A histidine set among methionines marks the binding site studied here on PCu(A)C, a copper chaperone from Streptomyces. The binder is a 67-residue miniprotein with two helices. Every structure and binding outcome below comes from computer prediction, not from measurement.

Target sequence: MNRHTTLAVALTLTAGLTLAGCGGDSVPRIEVADPYMPQPVTQQMAGAYLTVKNNGDTAEKLTEVTSNLAKTITIHKTVGNKMEQVESLPVPANGTLRLSHGGNHLMFMGLKSKPAKGDVFTVTLHFAAADPVRVQIPVKAADYQPKH

Starting binder: MSFETIEILFQLEQHEDIILWIIKNIREMIKELRKKKEEEKAEELEEIIEELEEIANYIESILKELQ

Predicted structure:
Amino acid sequence: MNRHTTLAVALTLTAGLTLAGCGGDSVPRIEVADPYMPQPVTQQMAGAYLTVKNNGDTAEKLTEVTSNLAKTITIHKTVGNKMEQVESLPVPANGTLRLSHGGNHLMFMGLKSKPAKGDVFTVTLHFAAADPVRVQIPVKAADYQPKH
Amino acid sequence: MSFETIEILFQLEQHEDIILWIIKNIREMIKELRKKKEEEKAEELEEIIEELEEIANYIESILKELQ
């Protein structure tokens, strides 16, 4: 199963993009890689992580994350040992925004059921200018770290 | 739940996740040591894993109580 697990991460990148590029080049403006949620202890709170790649020549902002499976999803930055809820995170032109364990992250509050390893949560990422992107976030074991 | 409480619980859960990841890496080291027949070193690392597992279990119980 190891090859299929690795391919699932890569397929999540391609499968998580809703779309076809628009605008002349064949790549989408926004791509999402390596989404995951470590299995939380309860359904009251869970963290999730992913990488957003901006293939465009102008900067973007991740401004909101929504799902019908959680009461609220908030965006956080981490500076040292302190986290701060923010209204948005920048995605540099031709660059990436990385949400990682111990760094910037998404926080899910009030999930409708306790996430278990193997579950998949669908979220929608909203941007200041780009079209929304639907992402499937797999729930992983608490000891999981993405390889890439 | 207050913002300060949420921050503390989230950081505590992140620490537990890191401990579990460390345990996983130590288990891989033990596999390599046993391939090399360095059994005494492998057993020393097993003792470290036991201590880390106790800490992780304690953190998990706290997380369940406070959420």

That histidine is the target's H105, and the methionines are its M45, M83, M107 and M109. Each step makes one or two replacements in the baseline, the best design up to that point.

## Step 1: L63I

The binder's L63, in the second helix, rests against the target's V41. Is L63I predicted to bind better or worse than the baseline?

Result: Worse, so leucine stays. The variant cannot be placed on the target with confidence. Isoleucine branches nearer the backbone and may fit this helical position less well.

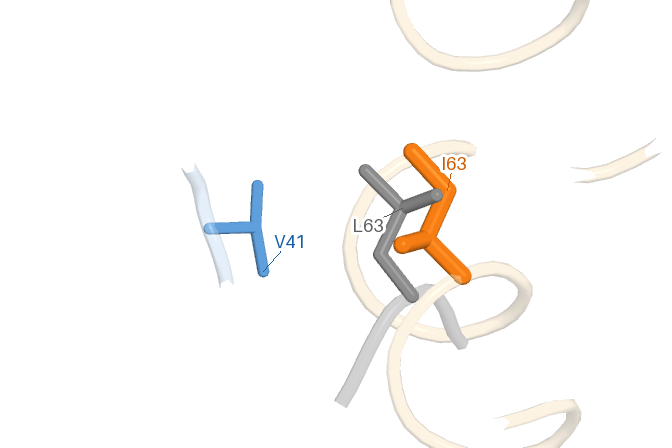
L63I beside target V41, with the old side chain gray, the new one orange and target residues blue. Dashes in these pictures mark polar contacts in a single prediction; the description keeps to bonds found in a majority of the models.

## Step 2: I6Y and W21A

In the binder's first helix, I6 touches target M109 and W21 touches target Q145. Is the I6Y, W21A variant a poorer binder in the prediction?

Result: No, a better one, and both replacements enter the baseline. Y6 reaches target M45 as well as M109, while A21 still meets Q145. Binder L9 and E13 also gain contact with M45, and binder N25 hydrogen-bonds to Q145. Aromatic rings suit methionine, and removing tryptophan may let the helix settle closer, but neither replacement can be credited alone.

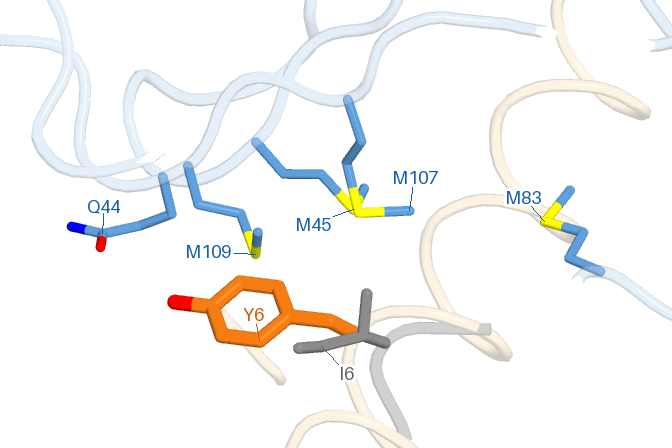
I6Y near target M45, M107 and M109.

## Step 3: F10Y and A21Q

Binder F10 nestles among target M45, G47, M83, H105 and M107, and binder A21 meets target Q145. Does the F10Y, A21Q variant lose predicted affinity?

Result: No, it is roughly preserved, and the baseline stands. Y10 hydrogen-bonds to target Y49 but leaves G47, while Q21 adds target D143. The pocket appears to tolerate either aromatic ring.

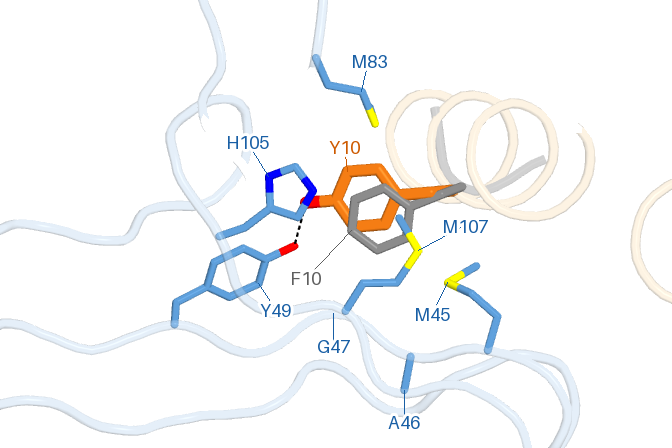
F10Y among target M45, Y49, M83, H105 and M107.

## Step 4: L20M and Q67A

Binder L20 lies against target D143. The binder's terminal Q67 hydrogen-bonds to target T42 and touches Q44 and M45. With L20M and Q67A, should we expect improvement?

Result: No, expect a decline, so neither is kept. The modelled binding arrangement is unreliable. Alanine cannot make glutamine's side-chain hydrogen bond, but either replacement could be responsible.

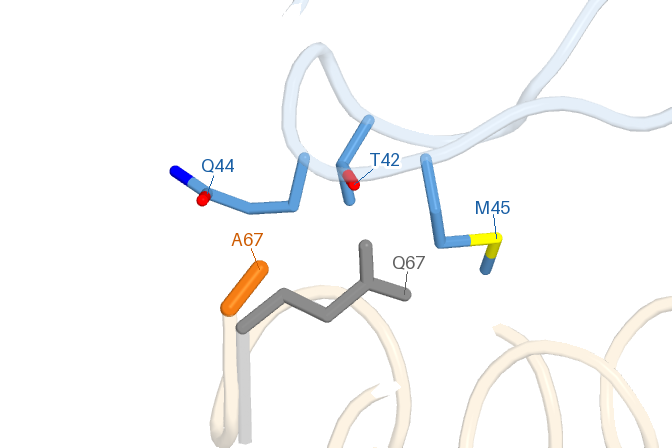
Q67A beside target T42, Q44 and M45.

## Step 5: L20M

Now only binder L20, next to target D143, changes. In what direction, if any, does L20M move predicted binding?

Result: Downward, and leucine stays. M20 still touches D143, so the contacts do not explain the drop. L20M may account for the previous decline too, leaving the effect of Q67A unknown.

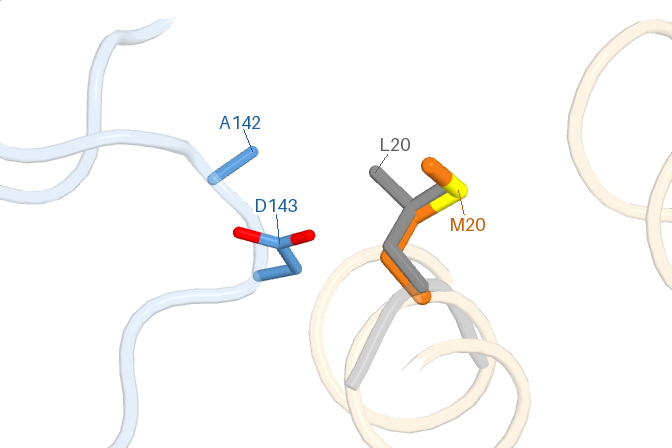
L20M beside target A142 and D143.

## Step 6: Q14E

Binder Q14 hydrogen-bonds to target Y49 and leans on target H101. Is Q14E expected to help or hurt the interaction?

Result: Help, and it joins the baseline. E14 keeps both contacts and adds a hydrogen bond to the backbone of target G102. Glutamate has the same reach as glutamine, but both its terminal oxygens accept hydrogen bonds, which probably suits the donors here.

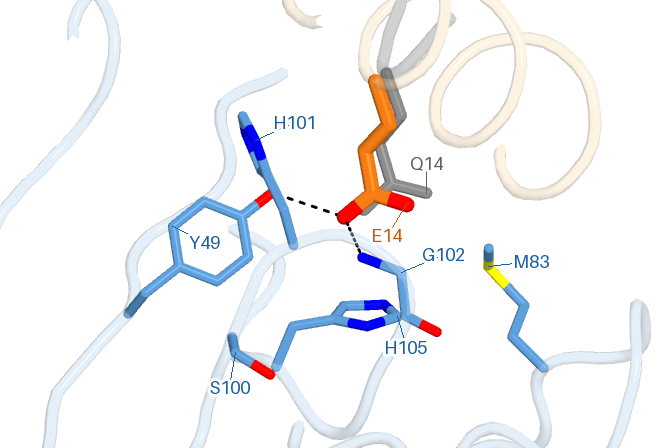
Q14E near target Y49, H101 and G102.

## Step 7: D17H

Binder D17 now touches target A142. Is D17H predicted to bind better or worse?

Result: Better, so it is carried forward. H17 spans target P38 and A142, while binder L20 gains A142 and binder E7 gains target H76. A ring probably covers these nonpolar residues better than a short carboxylate, and the replacement also removes negative charge near target D143.

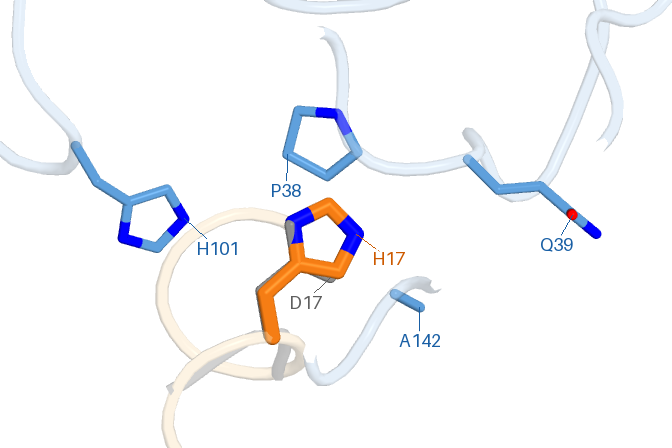
D17H near target P38, Q39, H101 and A142.

## Step 8: Q11D

Binder Q11 hydrogen-bonds to the backbone of target N81 and touches M83. Is Q11D a poorer binder in the prediction?

Result: No, an equivalent one, and Q11 remains. D11 keeps M83 but loses the hydrogen bond, which suggests that bond contributes little.

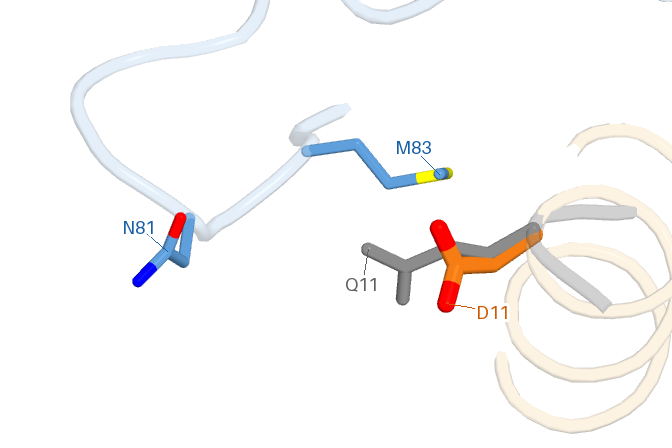
Q11D beside target N81 and M83.

## Step 9: F10A and E13D

Binder F10 fills the methionine-lined pocket, and binder E13 touches target V41 and hydrogen-bonds to its backbone. Does the F10A, E13D variant lose predicted affinity?

Result: Yes, a great deal, and it is discarded. A10 retains only target M107. D13 loses V41 and merely grazes target M45, A46 and G47. An emptied pocket and a shortened acid could both contribute.

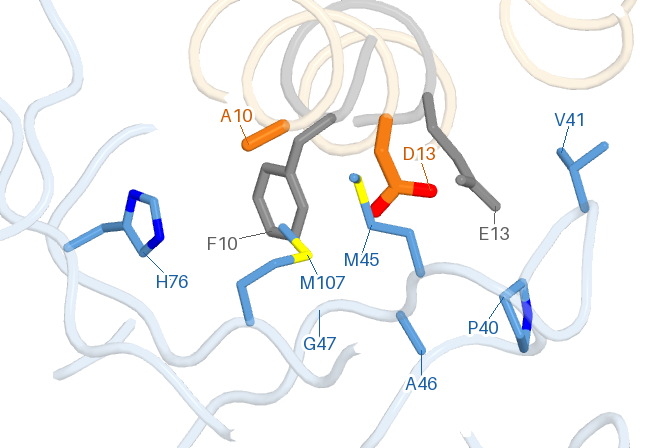
F10A and E13D near target V41, M45, G47 and M107.

## Step 10: F10T and K24A

Binder F10 occupies the pocket by target H105, while binder K24 forms a salt bridge with target D143. With F10T and K24A, should we expect improvement?

Result: No, expect a steep decline, so the baseline holds. No trustworthy complex emerges. Threonine is probably too small and polar for the pocket, though the simultaneous loss of lysine clouds the cause.

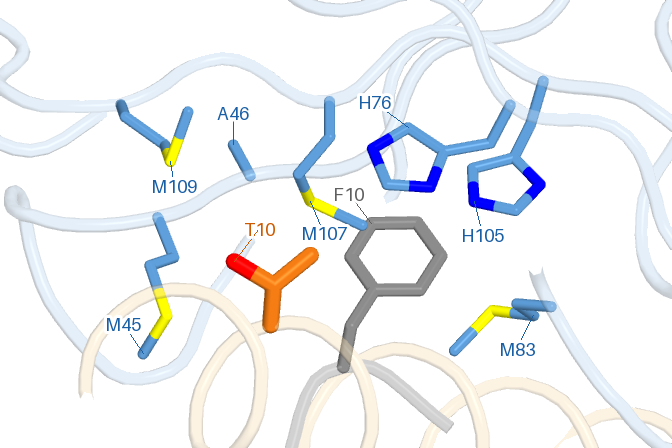
F10T among target M45, M83, H105 and M107.

## Step 11: F10Q and E13Q

Binder F10 again starts in the pocket, with binder E13 against target V41. Which way, if at all, do F10Q and E13Q move predicted binding?

Result: Downward, and neither is adopted. Q10 keeps target M45, M83 and M107 but loses G47 and H105. Q13 touches target P40 and hydrogen-bonds to the V41 and M45 backbones. The decline is milder than with A10 or T10, perhaps because glutamine partly fills the pocket, though the accompanying replacements differ.

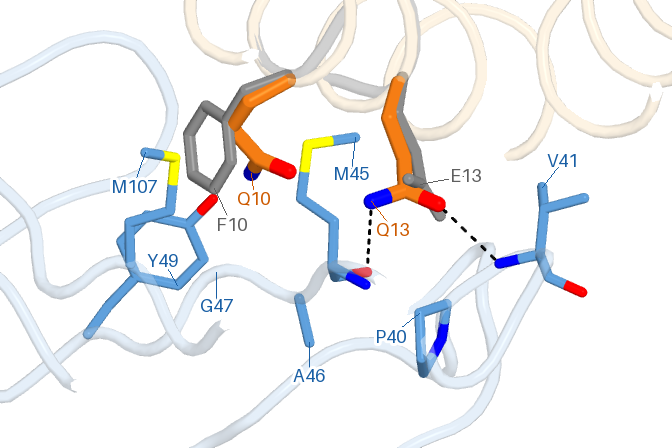
F10Q and E13Q near target P40, V41, M45 and M107.

## Step 12: K24H

Binder K24 pairs its positive charge with target D143. Is K24H expected to help or hurt?

Result: Neither, really, and lysine stays. H24 only brushes target D143 and Q145, and the salt bridge is gone. That bridge seems dispensable, which points toward F10T as the larger problem in step 10.

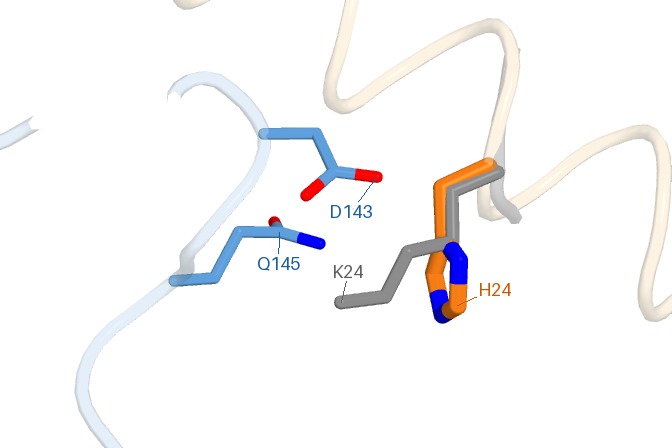
K24H beside target D143 and Q145.

## Step 13: E7M and L20N

Binder E7 touches target H76 and M83, and binder L20 covers target A142 and D143. Is the E7M, L20N variant predicted to bind better or worse?

Result: Much worse, and it is set aside. M7 loses H76, N20 loses A142, and binder Q11 drops its bond to target N81. Asparagine is polar and favors helices less than leucine, a plausible cause that this pair cannot isolate.

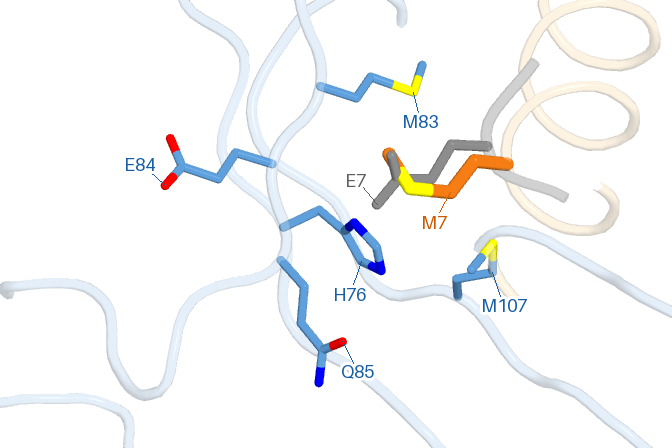
E7M near target H76, M83 and Q85.

## Step 14: E14A and L20E

Binder E14 engages target Y49, H101 and G102, while binder L20 lies over target A142 and D143. Is the E14A, L20E variant a poorer binder in the prediction?

Result: Yes, far poorer, so neither is kept. A14 has only a hydrogen bond from its own backbone to H101. E20 keeps leucine's partners but puts an acid beside D143. Lost hydrogen bonds and charge repulsion may both matter.

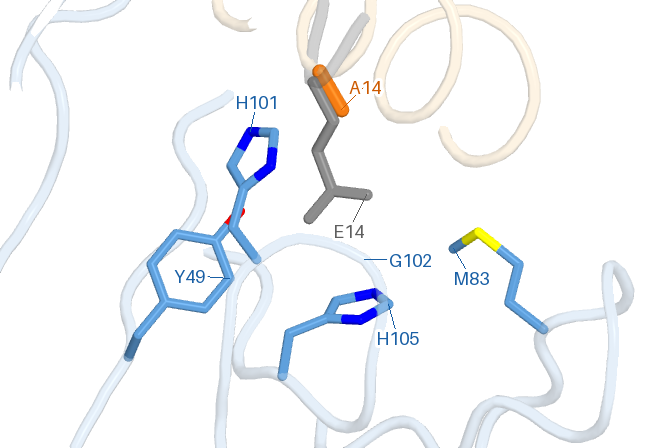
E14A near target Y49, H101 and G102.

## Step 15: F3M and I18H

Binder F3 touches target M109, and binder I18 touches target H101. Does the F3M, I18H variant lose predicted affinity?

Result: No, it gains, and both enter the baseline. M3 still meets M109, while H18 makes only glancing contact with H101. The contacts do not explain the gain or show which replacement supplies it.

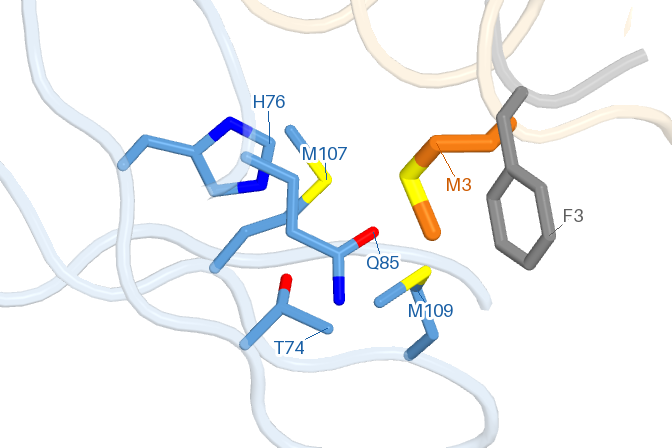
F3M near target T74, H76, M107 and M109.

## Step 16: E7K

Binder E7 lies against target H76 and M83. With E7K, should we expect improvement?

Result: No, expect no meaningful change, and E7 remains. K7 keeps M83 and loses H76. Tolerance of a charge reversal suggests a permissive position and shifts suspicion in step 13 toward L20N.

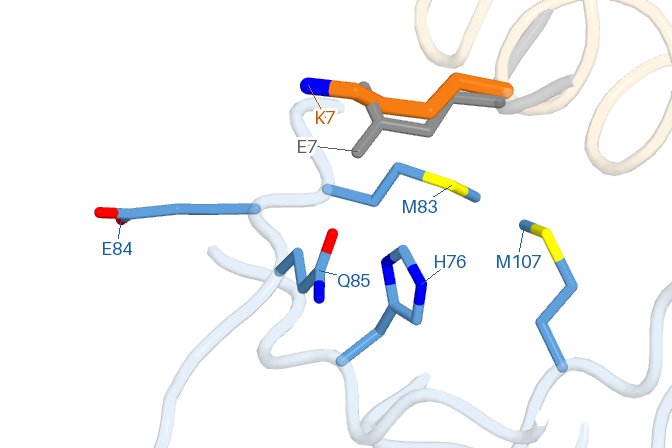
E7K near target H76, M83 and E84.

## Step 17: E14D and H17V

Binder E14 hydrogen-bonds to target Y49, H101 and G102, and binder H17 covers target P38 and A142. Which way, if at all, do E14D and H17V move predicted binding?

Result: Sharply downward, so the baseline stands. D14 bonds to H101 but reaches neither Y49 nor G102. V17 trades P38 and A142 for H101. Both side chains may be too short, though their effects cannot be separated.

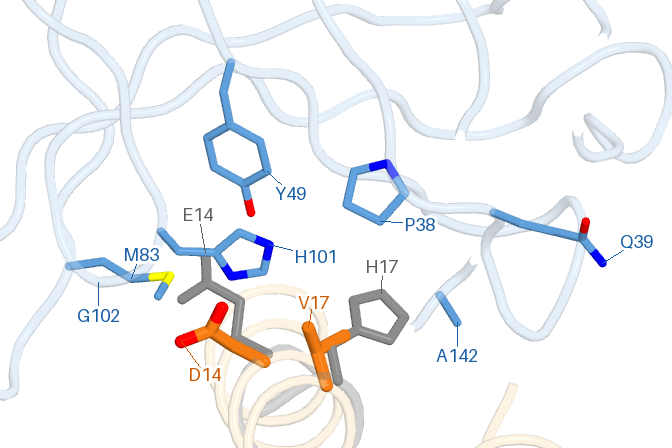
E14D and H17V near target P38, Y49, H101, G102 and A142.

## Step 18: K64E

Binder K64, in the second helix, rests against target V41. Is K64E expected to help or hurt?

Result: Neither, and lysine is retained. E64 still meets V41, probably through its nonpolar stem, which would make the charge at its tip unimportant.

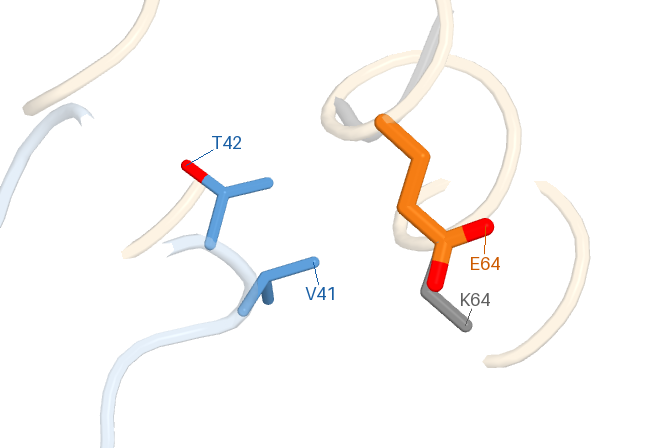
K64E beside target V41 and T42.

## Step 19: A21Q

Binder A21 touches target Q145. Is A21Q on its own predicted to bind better or worse?

Result: About the same, so alanine stays. Q21 adds contact with target D143 and a hydrogen bond to the Y144 backbone. The new bond may simply replace one with water.

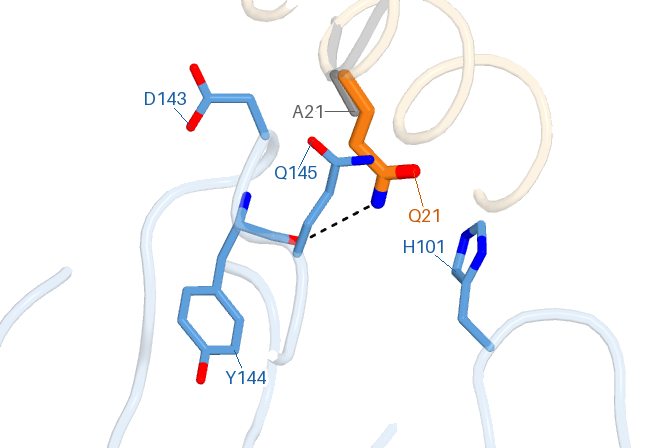
A21Q near target D143, Y144 and Q145.

## The resulting design

The best design, from step 15, carries F3M, I6Y, Q14E, D17H, I18H and W21A. It is predicted to bind far better than the starting binder, with a confidently modelled interface.

Final binder: MSMETYEILFQLEEHEHHILAIIKNIREMIKELRKKKEEEKAEELEEIIEELEEIANYIESILKELQ

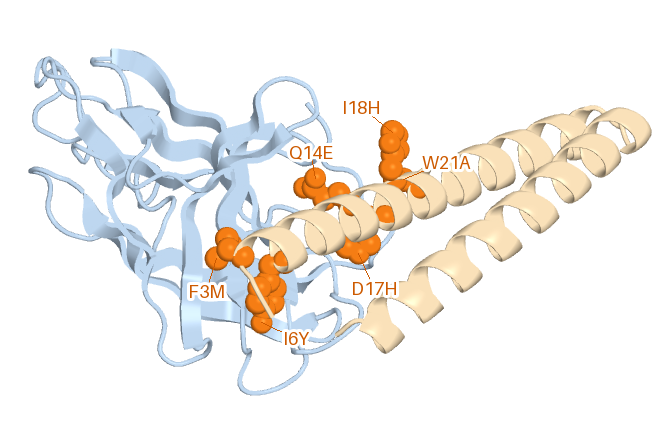
The whole final complex, with the target pale blue, the binder pale orange and the side chains that differ from the start as orange spheres.

## What this target wants

The predictions favor an interface carried by the binder's first helix. Position 10 wants an aromatic ring among the target's methionines and H105. Position 14 favors glutamate, long enough to reach target Y49 and G102, and position 17 favors histidine over target P38 and A142. Leucine is preferred at binder position 20, by target A142 and D143, and at 63, against target V41. Binder Y6 with A21, and M3 with H18, are supported as pairs.

Binder positions 7, 11, 21, 24 and 64 tolerate the single replacements tried, so an extra hydrogen bond or salt bridge need not improve predicted binding. The predictions argue against methionine at 20 and isoleucine at 63. On evidence from paired replacements, they also discourage small or non-aromatic residues at 10, shorter ones at 14 and 17, and polar or acidic ones at 20.